The target is a YpoC-like domain-containing protein from Fervidibacillus, and the sequence used here may be just one domain of it.

Target sequence: MKKVPELDDPLFYVEKFLPKDFFLPDYDYYVFHSSQQPWLEGEKALKEILKQWEENKRVLEPLFKRRETEEVKKVMIASIALFLQYLFWSNEQPVNLNVLKDQVNQLKVKPINAMERLGFIMNRPMLHHSYIQLKELFVEQEKAYYKYLTIKKRL

The site is mostly helical, with nonpolar side chains set among charged ones. The binder is an 84-residue miniprotein.

Starting binder: MSYNEKKKEFEKYLKEVEKRAEGEGSEKLEELAEFLAENPGWFYRQQGKIYSYLEEKGIKKEKIEEILAELRKKIEEEWEKLEQ

Predicted starting complex, target first:
């Protein structure tokens, strides 16, 4: 299995997961130099990510209610991956987790205190508070993206 | 298999999952589990789509959760075979 420094975060190796399971277009770009670059396709790719997130919330709600912590953890890892894709693709670049603090700090379109909030969520994905924070991050990133898009279109 | 090909292949199975939820036994669920077991993390990104599809078809939430739990178990079993 080829390691990709840009995707090589321990969170995405939990259980039998691999980073390419969560970040396949990004992986293909880094490994095979694929010409498919969905982060450059504007709103279409981003709306698909948000749709998957809305759908995964439906899975998470009953798992949290039943306190199925192991399954909650797995779905939350996938949902964090969705947010990371949404975050980086909103900035028109592929996911890059290599020294994540530095990467997030350089992004122009991001939630306030994004790295601190991401750090908490990624460290404790199974907590209900992490799910609440992730929901807030998605809402904030969507608002930030559309504000950016409106400004960009006027220029 | 490219991302778009993987997505299309997965979508073919949605009707088969619906049939299982309606009480039919399906060899196709074993095939879906084999397909998904090669990339389990990708399944965890996609299971919400299964949930939404079945919900739109009027399947009760408790039954949807049973189907998803069944599929998770089958994926775990298939993945263990690949590791060996």
């Amino acid at each position: 299995m080829k390691k990709v420094p840009e995707l090589d975060d321990p969170l995405f190796y939990v259980e039998k997961f691999l980073p390419k399971d969560f970040f396949l277009p990004d992986y293909d770009y880094y490994v095979f130099h694929s010409s498919q670059q969905p982060w450059l396709e504007g709103e279409k790719a981003l709306k698909e990510i948000l749709k998957q997130w809305e759908e995964n919330k439906r899975v998470l709600e009953p798992l949290f209610k039943r306190r199925e912590t192991e399954e909650v953890k797995k779905v939350m890892i996938a949902s964090i991956a969705l947010f990371l894709q949404y975050l980086f693709w909103s900035n028109e670049q592929p996911v890059n987790l290599n020294v994540l603090k530095d990467q997030v700090n350089q992004l122009k379109v991001k939630p306030i205190n994004a790295m601190e909030r991401l750090g908490f969520i990624m460290n404790r994905p199974m907590l209900h508070h992490s799910y609440i924070q992730l929901k807030e991050l998605f809402v904030e990133q969507e608002k930030a993206y559309y504000k950016y898009l409106t400004i960009k279109k006027r220029l | 298999m490219s991302y778009n090909e993987k997505k299309k292949e997965f979508e073919k199975y949605l009707k088969e999952v619906e049939k299982r939820a309606e009480g039919e036994g399906s060899e196709k669920l074993e095939e879906l589990a084999e397909f998904l077991a090669e990339n389990p993390g990708w399944f965890y990104r996609q299971q919400g789509k299964i949930y939404s599809y079945l919900e739109e078809k009027g399947i009760k939430k408790e039954k949807i959760e049973e189907i998803l739990a069944e599929l998770r178990k089958k994926i775990e079993e298939e993945w263990e075979k690949l590791e060996q």

At the outset, the binder's third helix lies along target residues F17, D21, F22, R58 and V59. Its first helix reaches L24 and P25, and its fourth meets K16, P62, R66 and E71. All structures and binding outcomes here are computed, and none has been tested by experiment. Each variant is made from the reference, the best design up to that point, and compared with it. Changes are always to the binder, and the residues they contact belong to the target.

With W to V at position 42 and Q to F at position 47, the binder is predicted to bind far worse. In the reference, these third-helix residues rest against D21 and V59 respectively, and W42 also shares a backbone hydrogen bond with D21. The variant cannot be placed reliably on the target. Lost bulk at 42 or added bulk at 47 could be responsible, and neither change is kept.

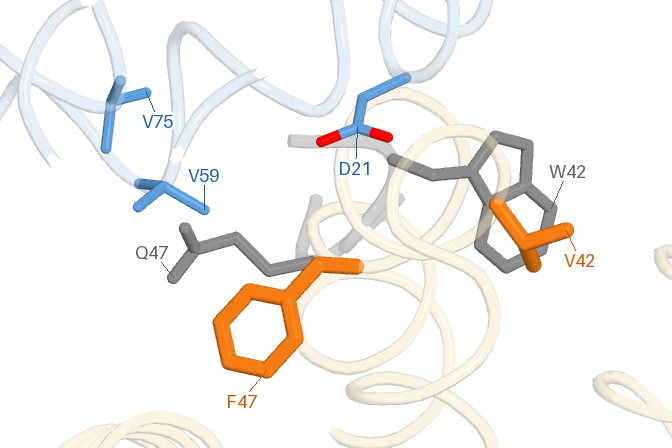
Q47F and W42V overlaid on the earlier pose near target D21, V59 and V75, with old side chains gray, new ones orange and target residues blue. In every panel, a dashed line is a polar contact in that particular model; a bond that most other predictions lack is treated as absent in the text.

The variant with Y to K at position 3 and E to D at position 65 is judged worse in predicted binding. On the first helix, Y3 covers L24 and P25, whereas lysine reaches only L24. On the fourth, the shorter aspartate still touches P62 but loses the salt bridge to R66. A new bridge from binder E76 to K74 evidently does not compensate, and the starting design remains the reference.

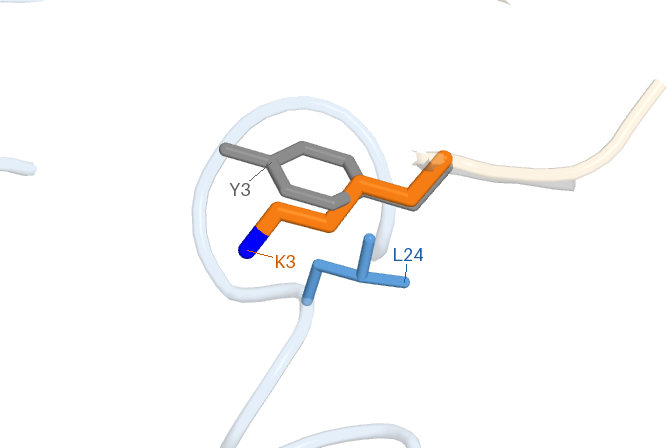
Y3K beside target L24, with the old binder overlaid on the new pose.

For E to F at position 65 with W to Y at position 79, the prediction is enhanced binding. F65 gives up the salt bridge to R66 but lies against both P62 and L63, while Y79 keeps the tryptophan's contact with K16. Covering a nonpolar patch with a ring plausibly outweighs an exposed ion pair, although the two changes are not separated. Both enter the reference.

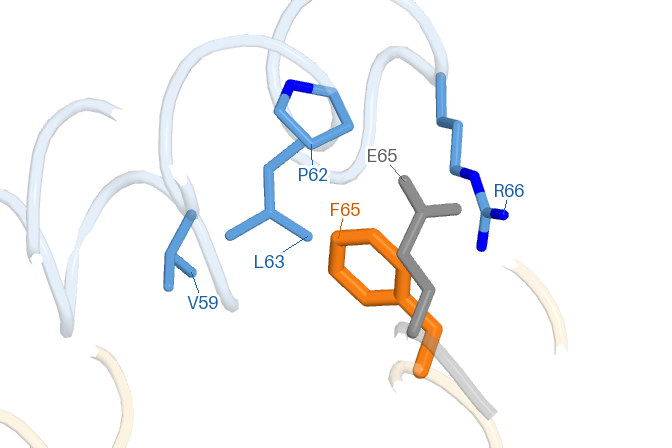
E65F with target V59, P62, L63 and R66.

Together, K to M at position 6 and Y to E at position 51 appear to disfavor binding strongly in the model. M6 contacts L24 just as lysine does. On the third helix, Y51 lies across R58 and V59, which glutamate only grazes, so a charge complementary to the arginine seems a poor substitute for the ring. Binder N39 and W42 also lose contacts with D21. The pair is dropped.

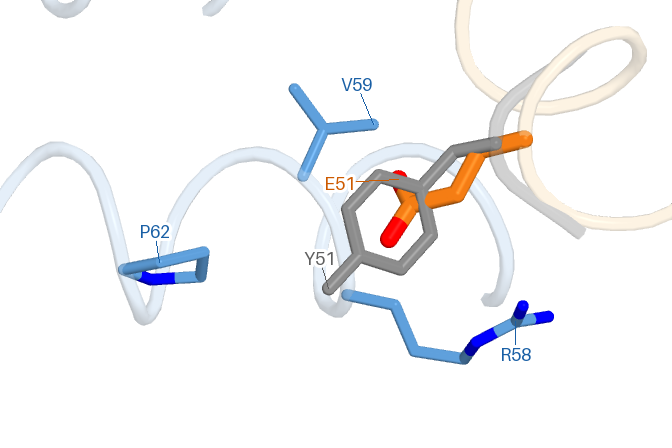
Y51E with target R58, V59 and P62.

With Y to V at position 44 and R to F at position 72, the binder is expected to underperform the reference by a wide margin. Y44 sits among F17, K74 and V75 and hydrogen-bonds to E71, which also forms a salt bridge with binder R72. Neither new side chain could make those polar bonds, and valine has much less reach. No dependable binding pose emerges, and the reference stands.

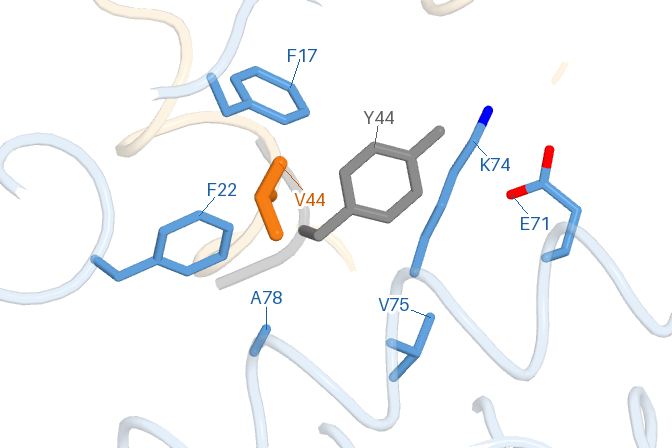
Y44V among target F17, E71, K74 and V75.

For N to K at position 39 with Q to E at position 47, the modelled interface is much poorer. N39, in the loop before the third helix, hydrogen-bonds to D21. Lysine instead lies against K20, a residue of like charge. E47 still touches V59 but brings a charge to a nonpolar contact. Either effect could be costly, and both changes are set aside.

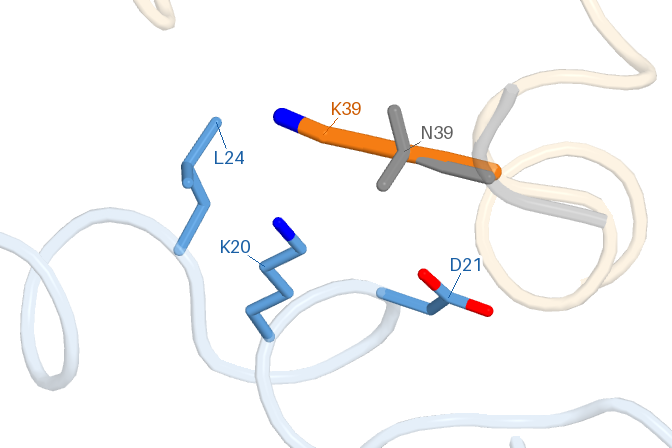
N39K with target K20, D21 and L24.

The variant carrying R to M at position 45 and E to P at position 76 is rated far below the reference in predicted binding. R45 contacts F22 and L82 and hydrogen-bonds to Q52, Q85 and the F22 backbone. Methionine trades those bonds for nonpolar contact extending to A78 and A81. Position 76 has little contact before or after, but proline is likely to distort the fourth helix, so methionine cannot be blamed with any confidence. Neither is retained.

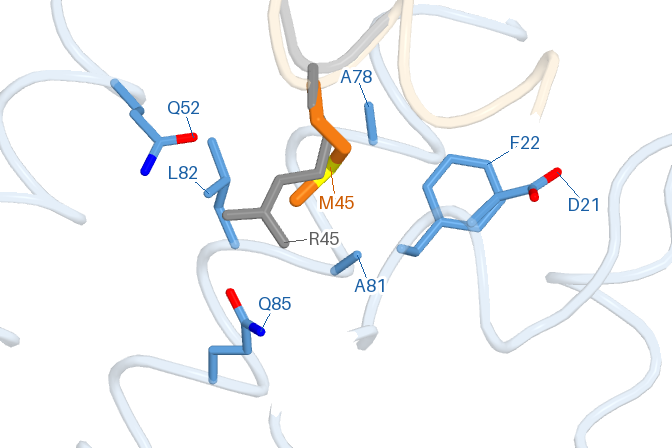
R45M among target F22, Q52, A78, A81, L82 and Q85.

Changing P to E at position 40 and K to L at position 49 is predicted to reduce binding sharply. Both original residues are marginal contacts, P40 near K16, F17 and D21, and K49 near E55. The variant has no trustworthy pose, which such light contacts do not explain. Proline may help shape the start of the third helix, and an acid there may repel D21. The reference is unchanged.

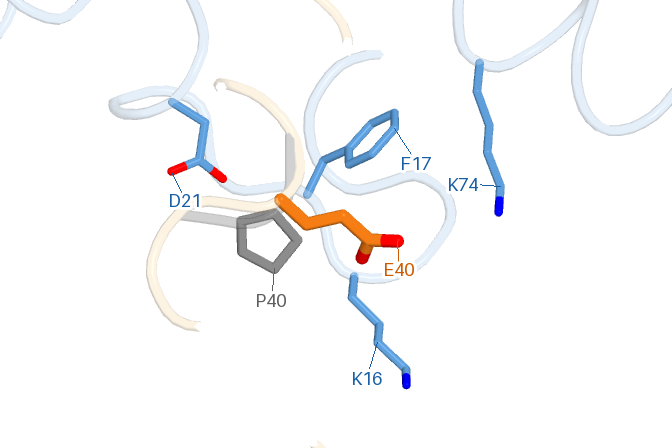
P40E near target K16, F17, D21 and K74.

In combination, Y to E at position 51 and F to V at position 65 appear to weigh heavily against predicted binding. E51 only brushes V59, and V65 makes no lasting contact in place of the ring on P62 and L63. Binder Y44 and R72 also lose interactions with E71. Stripping both rings from this stretch of the target probably outweighs small gains at Q36 and D21, and the variant is discarded.

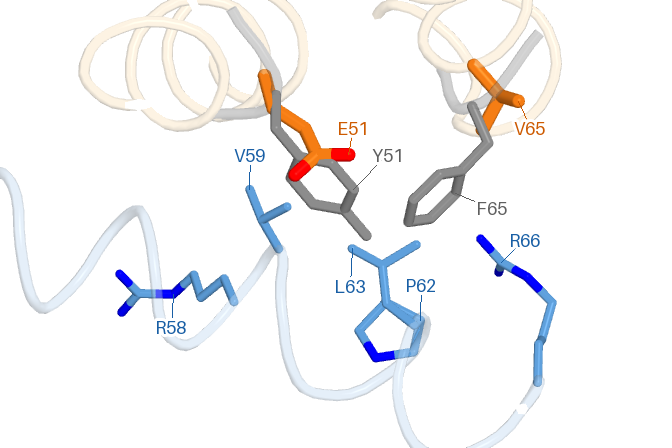
Y51E and F65V with target R58, V59, P62, L63 and R66.

With G to Y at position 41 and E to M at position 76, the binder is expected to fall far short of the reference. G41 comes close enough to D21 for a backbone hydrogen bond, whereas E76 only skims K16 and K74. The model finds no convincing placement for the variant. A large ring may simply not fit where glycine sits, though that change is not tested alone. Neither is adopted.

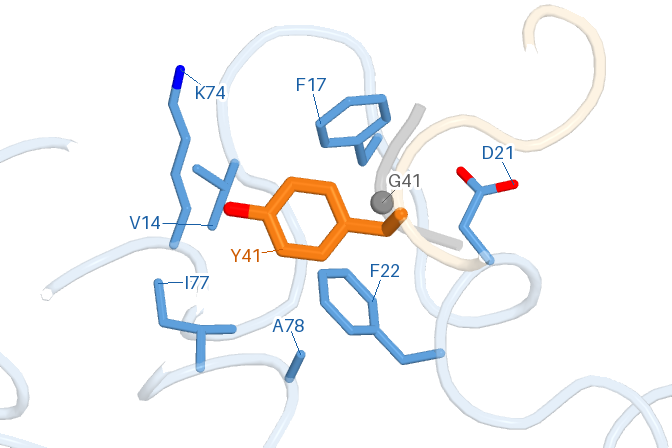
G41Y among target F17, D21, F22 and A78.

For N to R at position 4 with R to I at position 45, the interface is predicted to bind better. N4 is only loosely near Q36, while arginine forms a salt bridge with E41. I45 keeps contact with F22 but gives up L82 and the arginine's hydrogen bonds, and binder Y44 gains a backbone hydrogen bond to N56. A compact nonpolar residue may let the helix settle without the cost of burying a charge. Both changes are carried forward.

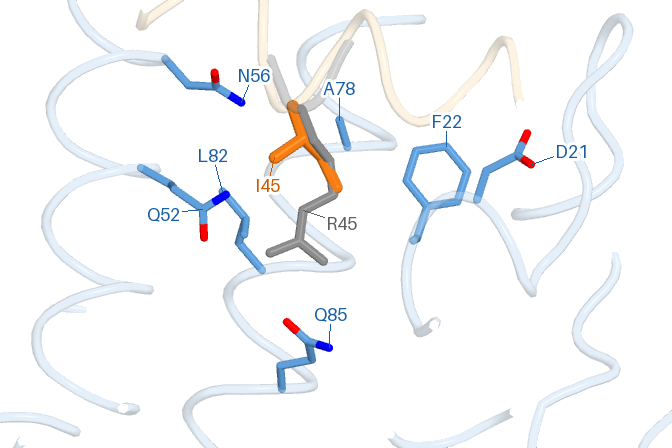
R45I with target F22, Q52, N56, L82 and Q85.

The variant with Y to K at position 3 and R to V at position 72 is judged far worse than this new reference in predicted binding. Y3 now spans L24, P25 and P38, a nonpolar surface better suited to a ring than to lysine. Valine cannot reproduce the salt bridge from R72 to E71. The pose becomes uncertain, and the pair is rejected.

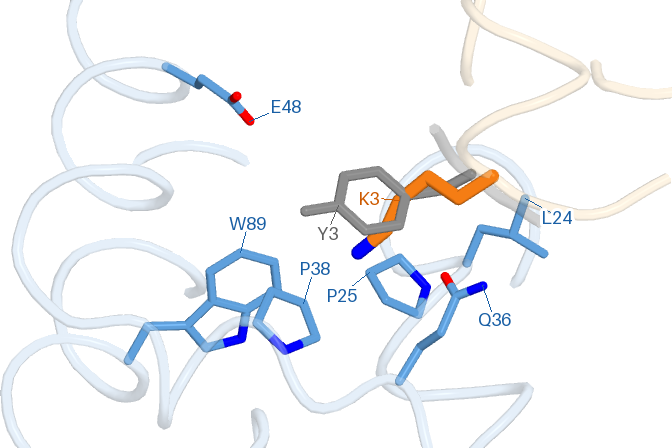
Y3K overlaid on the earlier pose near target L24, P25 and P38.

For G to N at position 48 with E to D at position 55, the prediction is greatly reduced binding. G48 faces E55, N56 and V59 with little contact, and the binder's own E55 pairs with R58. No reliable complex is obtained. Asparagine may crowd the helix away from the target, or aspartate may be too short for the salt bridge. The reference keeps both original residues.

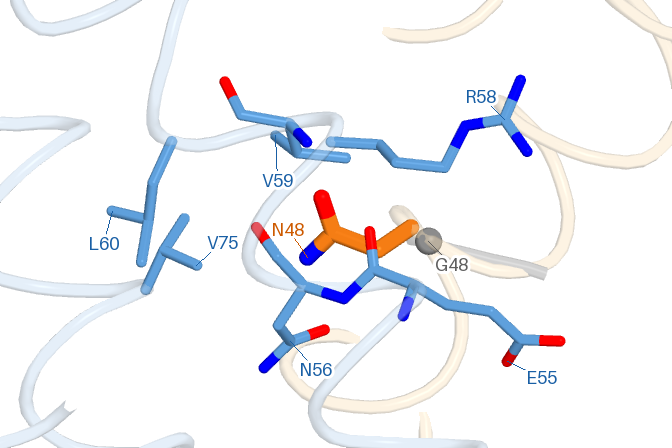
G48N overlaid on the earlier pose near target E55, N56 and V59.

Taken together, M to A at position 1 and S to T at position 52 appear neutral for predicted binding. The terminal residue hardly meets L24 in either form. Threonine's extra methyl group firms up a faint contact with E55 and R58, and binder I45 gains Q52, but Q47 loses V59. These small shifts seem to cancel, and the reference is retained.

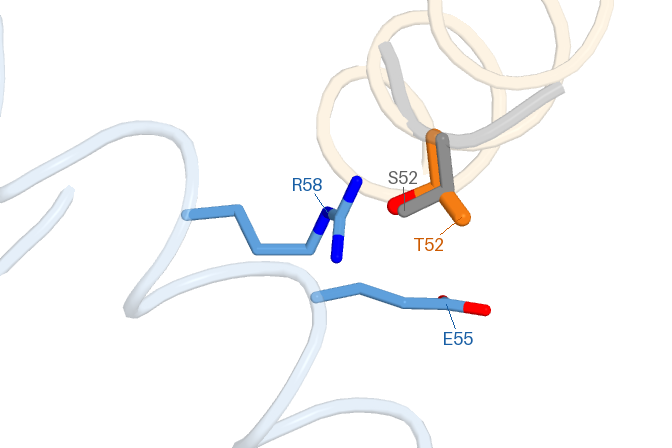
S52T beside target E55 and R58.

With Y to F at position 51 and E to L at position 83, the binder is expected to match the reference. F51 covers R58 and V59 as tyrosine does, which suggests that the ring matters more than its hydroxyl. Position 83 makes no steady contact with either side chain. Binder Q47 again leaves V59, and the changes are not taken up.

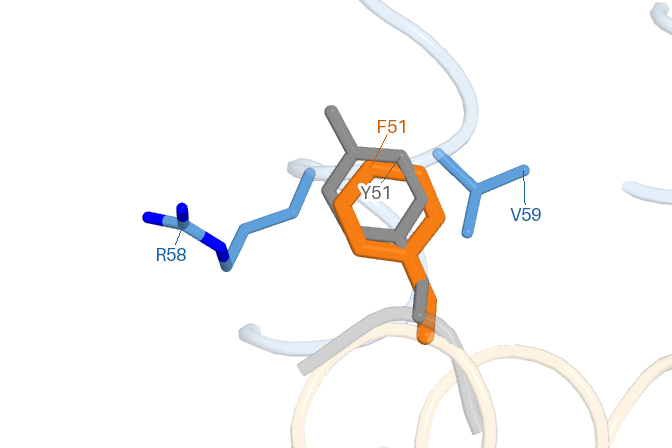
Y51F against target R58 and V59.

For Y to K at position 44 with K to R at position 49, the computed interface is far worse and the pose unresolved. Y44 lies against F17 and K74, so lysine would remove the ring and set a positive charge beside another. That seems a likelier cause than the conservative change at 49, which is only in slight contact with E55. Neither goes forward.

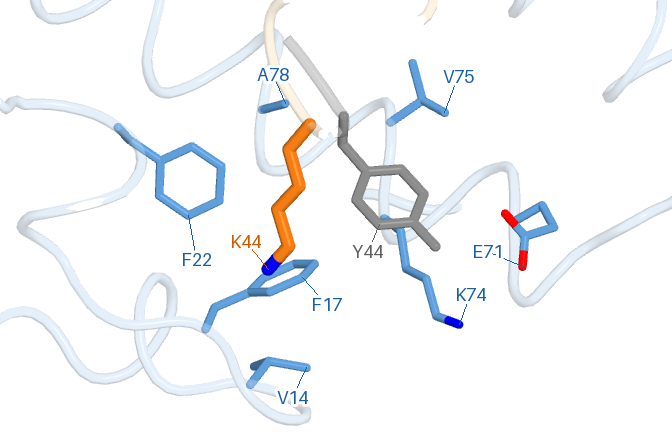
Y44K overlaid on the earlier pose near target F17, E71, K74 and V75.

The variant with Y to F at position 3 and Q to L at position 46 is rated much worse in predicted binding, and its placement is unreliable. Phenylalanine could in principle still cover L24, P25 and P38, and Q46 scarcely reaches Q52, so the contacts do not account for the loss. The tyrosine hydroxyl or the polar glutamine may have an unseen role, and both stay in the reference.

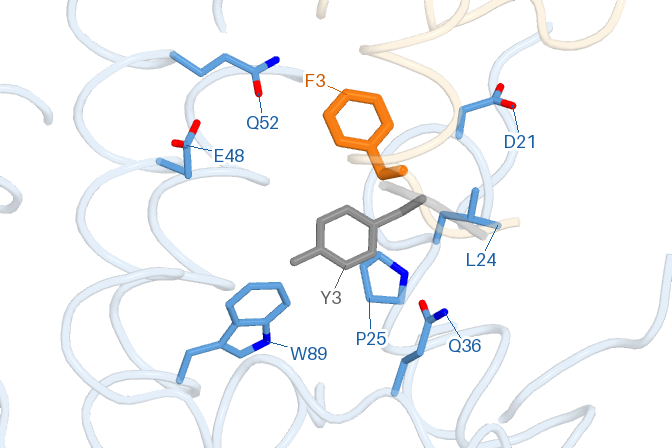
Y3F near target L24, P25, Q36 and W89.

Changing K to R at position 61 and E to K at position 83 is predicted to do essentially nothing to binding. Neither fourth-helix residue holds a steady contact in the reference. R61 reaches P62 and binder I45 picks up Q52, while K83 remains unengaged despite the reversed charge. The reference stays as it is.

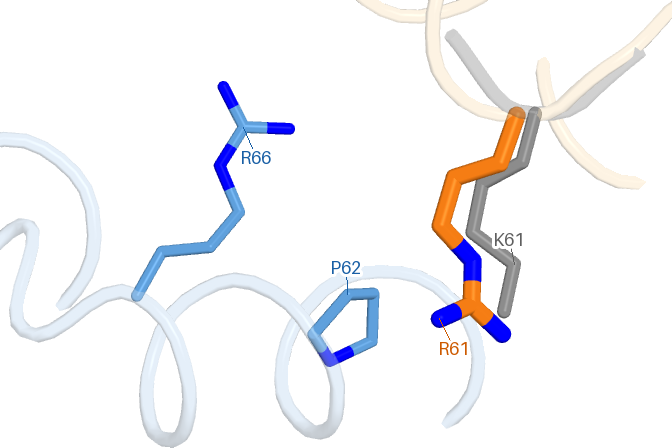
K61R near target P62 and R66.

As a pair, R to V at position 4 and Y to F at position 51 appear binding-neutral in the model. V4 loses the salt bridge to E41, and F51 again preserves contact with R58 and V59. Binder I45 shifts from F22 to Q52, and W42 loses its packing against D21. The bridge thus seems dispensable, which points to I45 as the likelier source of the earlier gain without proving it. The variant is not kept.

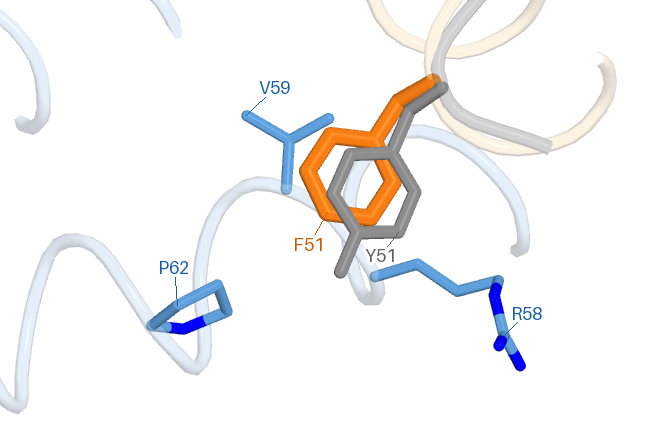
Y51F with target R58, V59 and P62.

The best design overall carries N to R at position 4, R to I at position 45, E to F at position 65 and W to Y at position 79. It is predicted to bind far better than the starting design, and its modelled interface is confident.

Final binder: MSYREKKKEFEKYLKEVEKRAEGEGSEKLEELAEFLAENPGWFYIQQGKIYSYLEEKGIKKEKIFEILAELRKKIEEEYEKLEQ

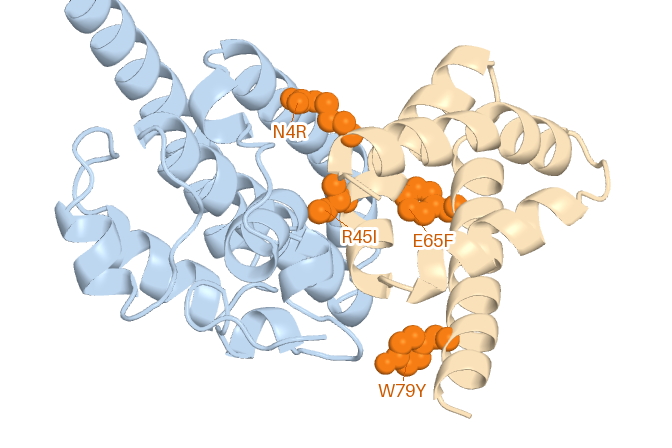
The final complex, with the target pale blue, the binder pale orange and side chains that differ from the start shown as orange spheres.

For this target, the predictions favor aromatic rings over its nonpolar patches: binder Y3 on L24, P25 and P38, Y44 on F17 and K74, tyrosine or phenylalanine at 51 on R58 and V59, and F65 on P62 and L63. They also favor a compact nonpolar residue at binder position 45, near F22, and keeping glycine at 41 and 48, where the third helix approaches the target. The polar contacts to preserve run from binder N39 and G41 to D21, from binder E55 to R58, and from binder R72 to E71, with W42 also resting on D21. Binder positions 1, 4, 52, 61 and 83 tolerate the substitutions tried. The predictions argue against replacing the interface rings with charged or small side chains, adding bulk at the glycines, removing P40, or putting proline within the fourth helix. Because the changes come in pairs, each of these single-position preferences remains an inference.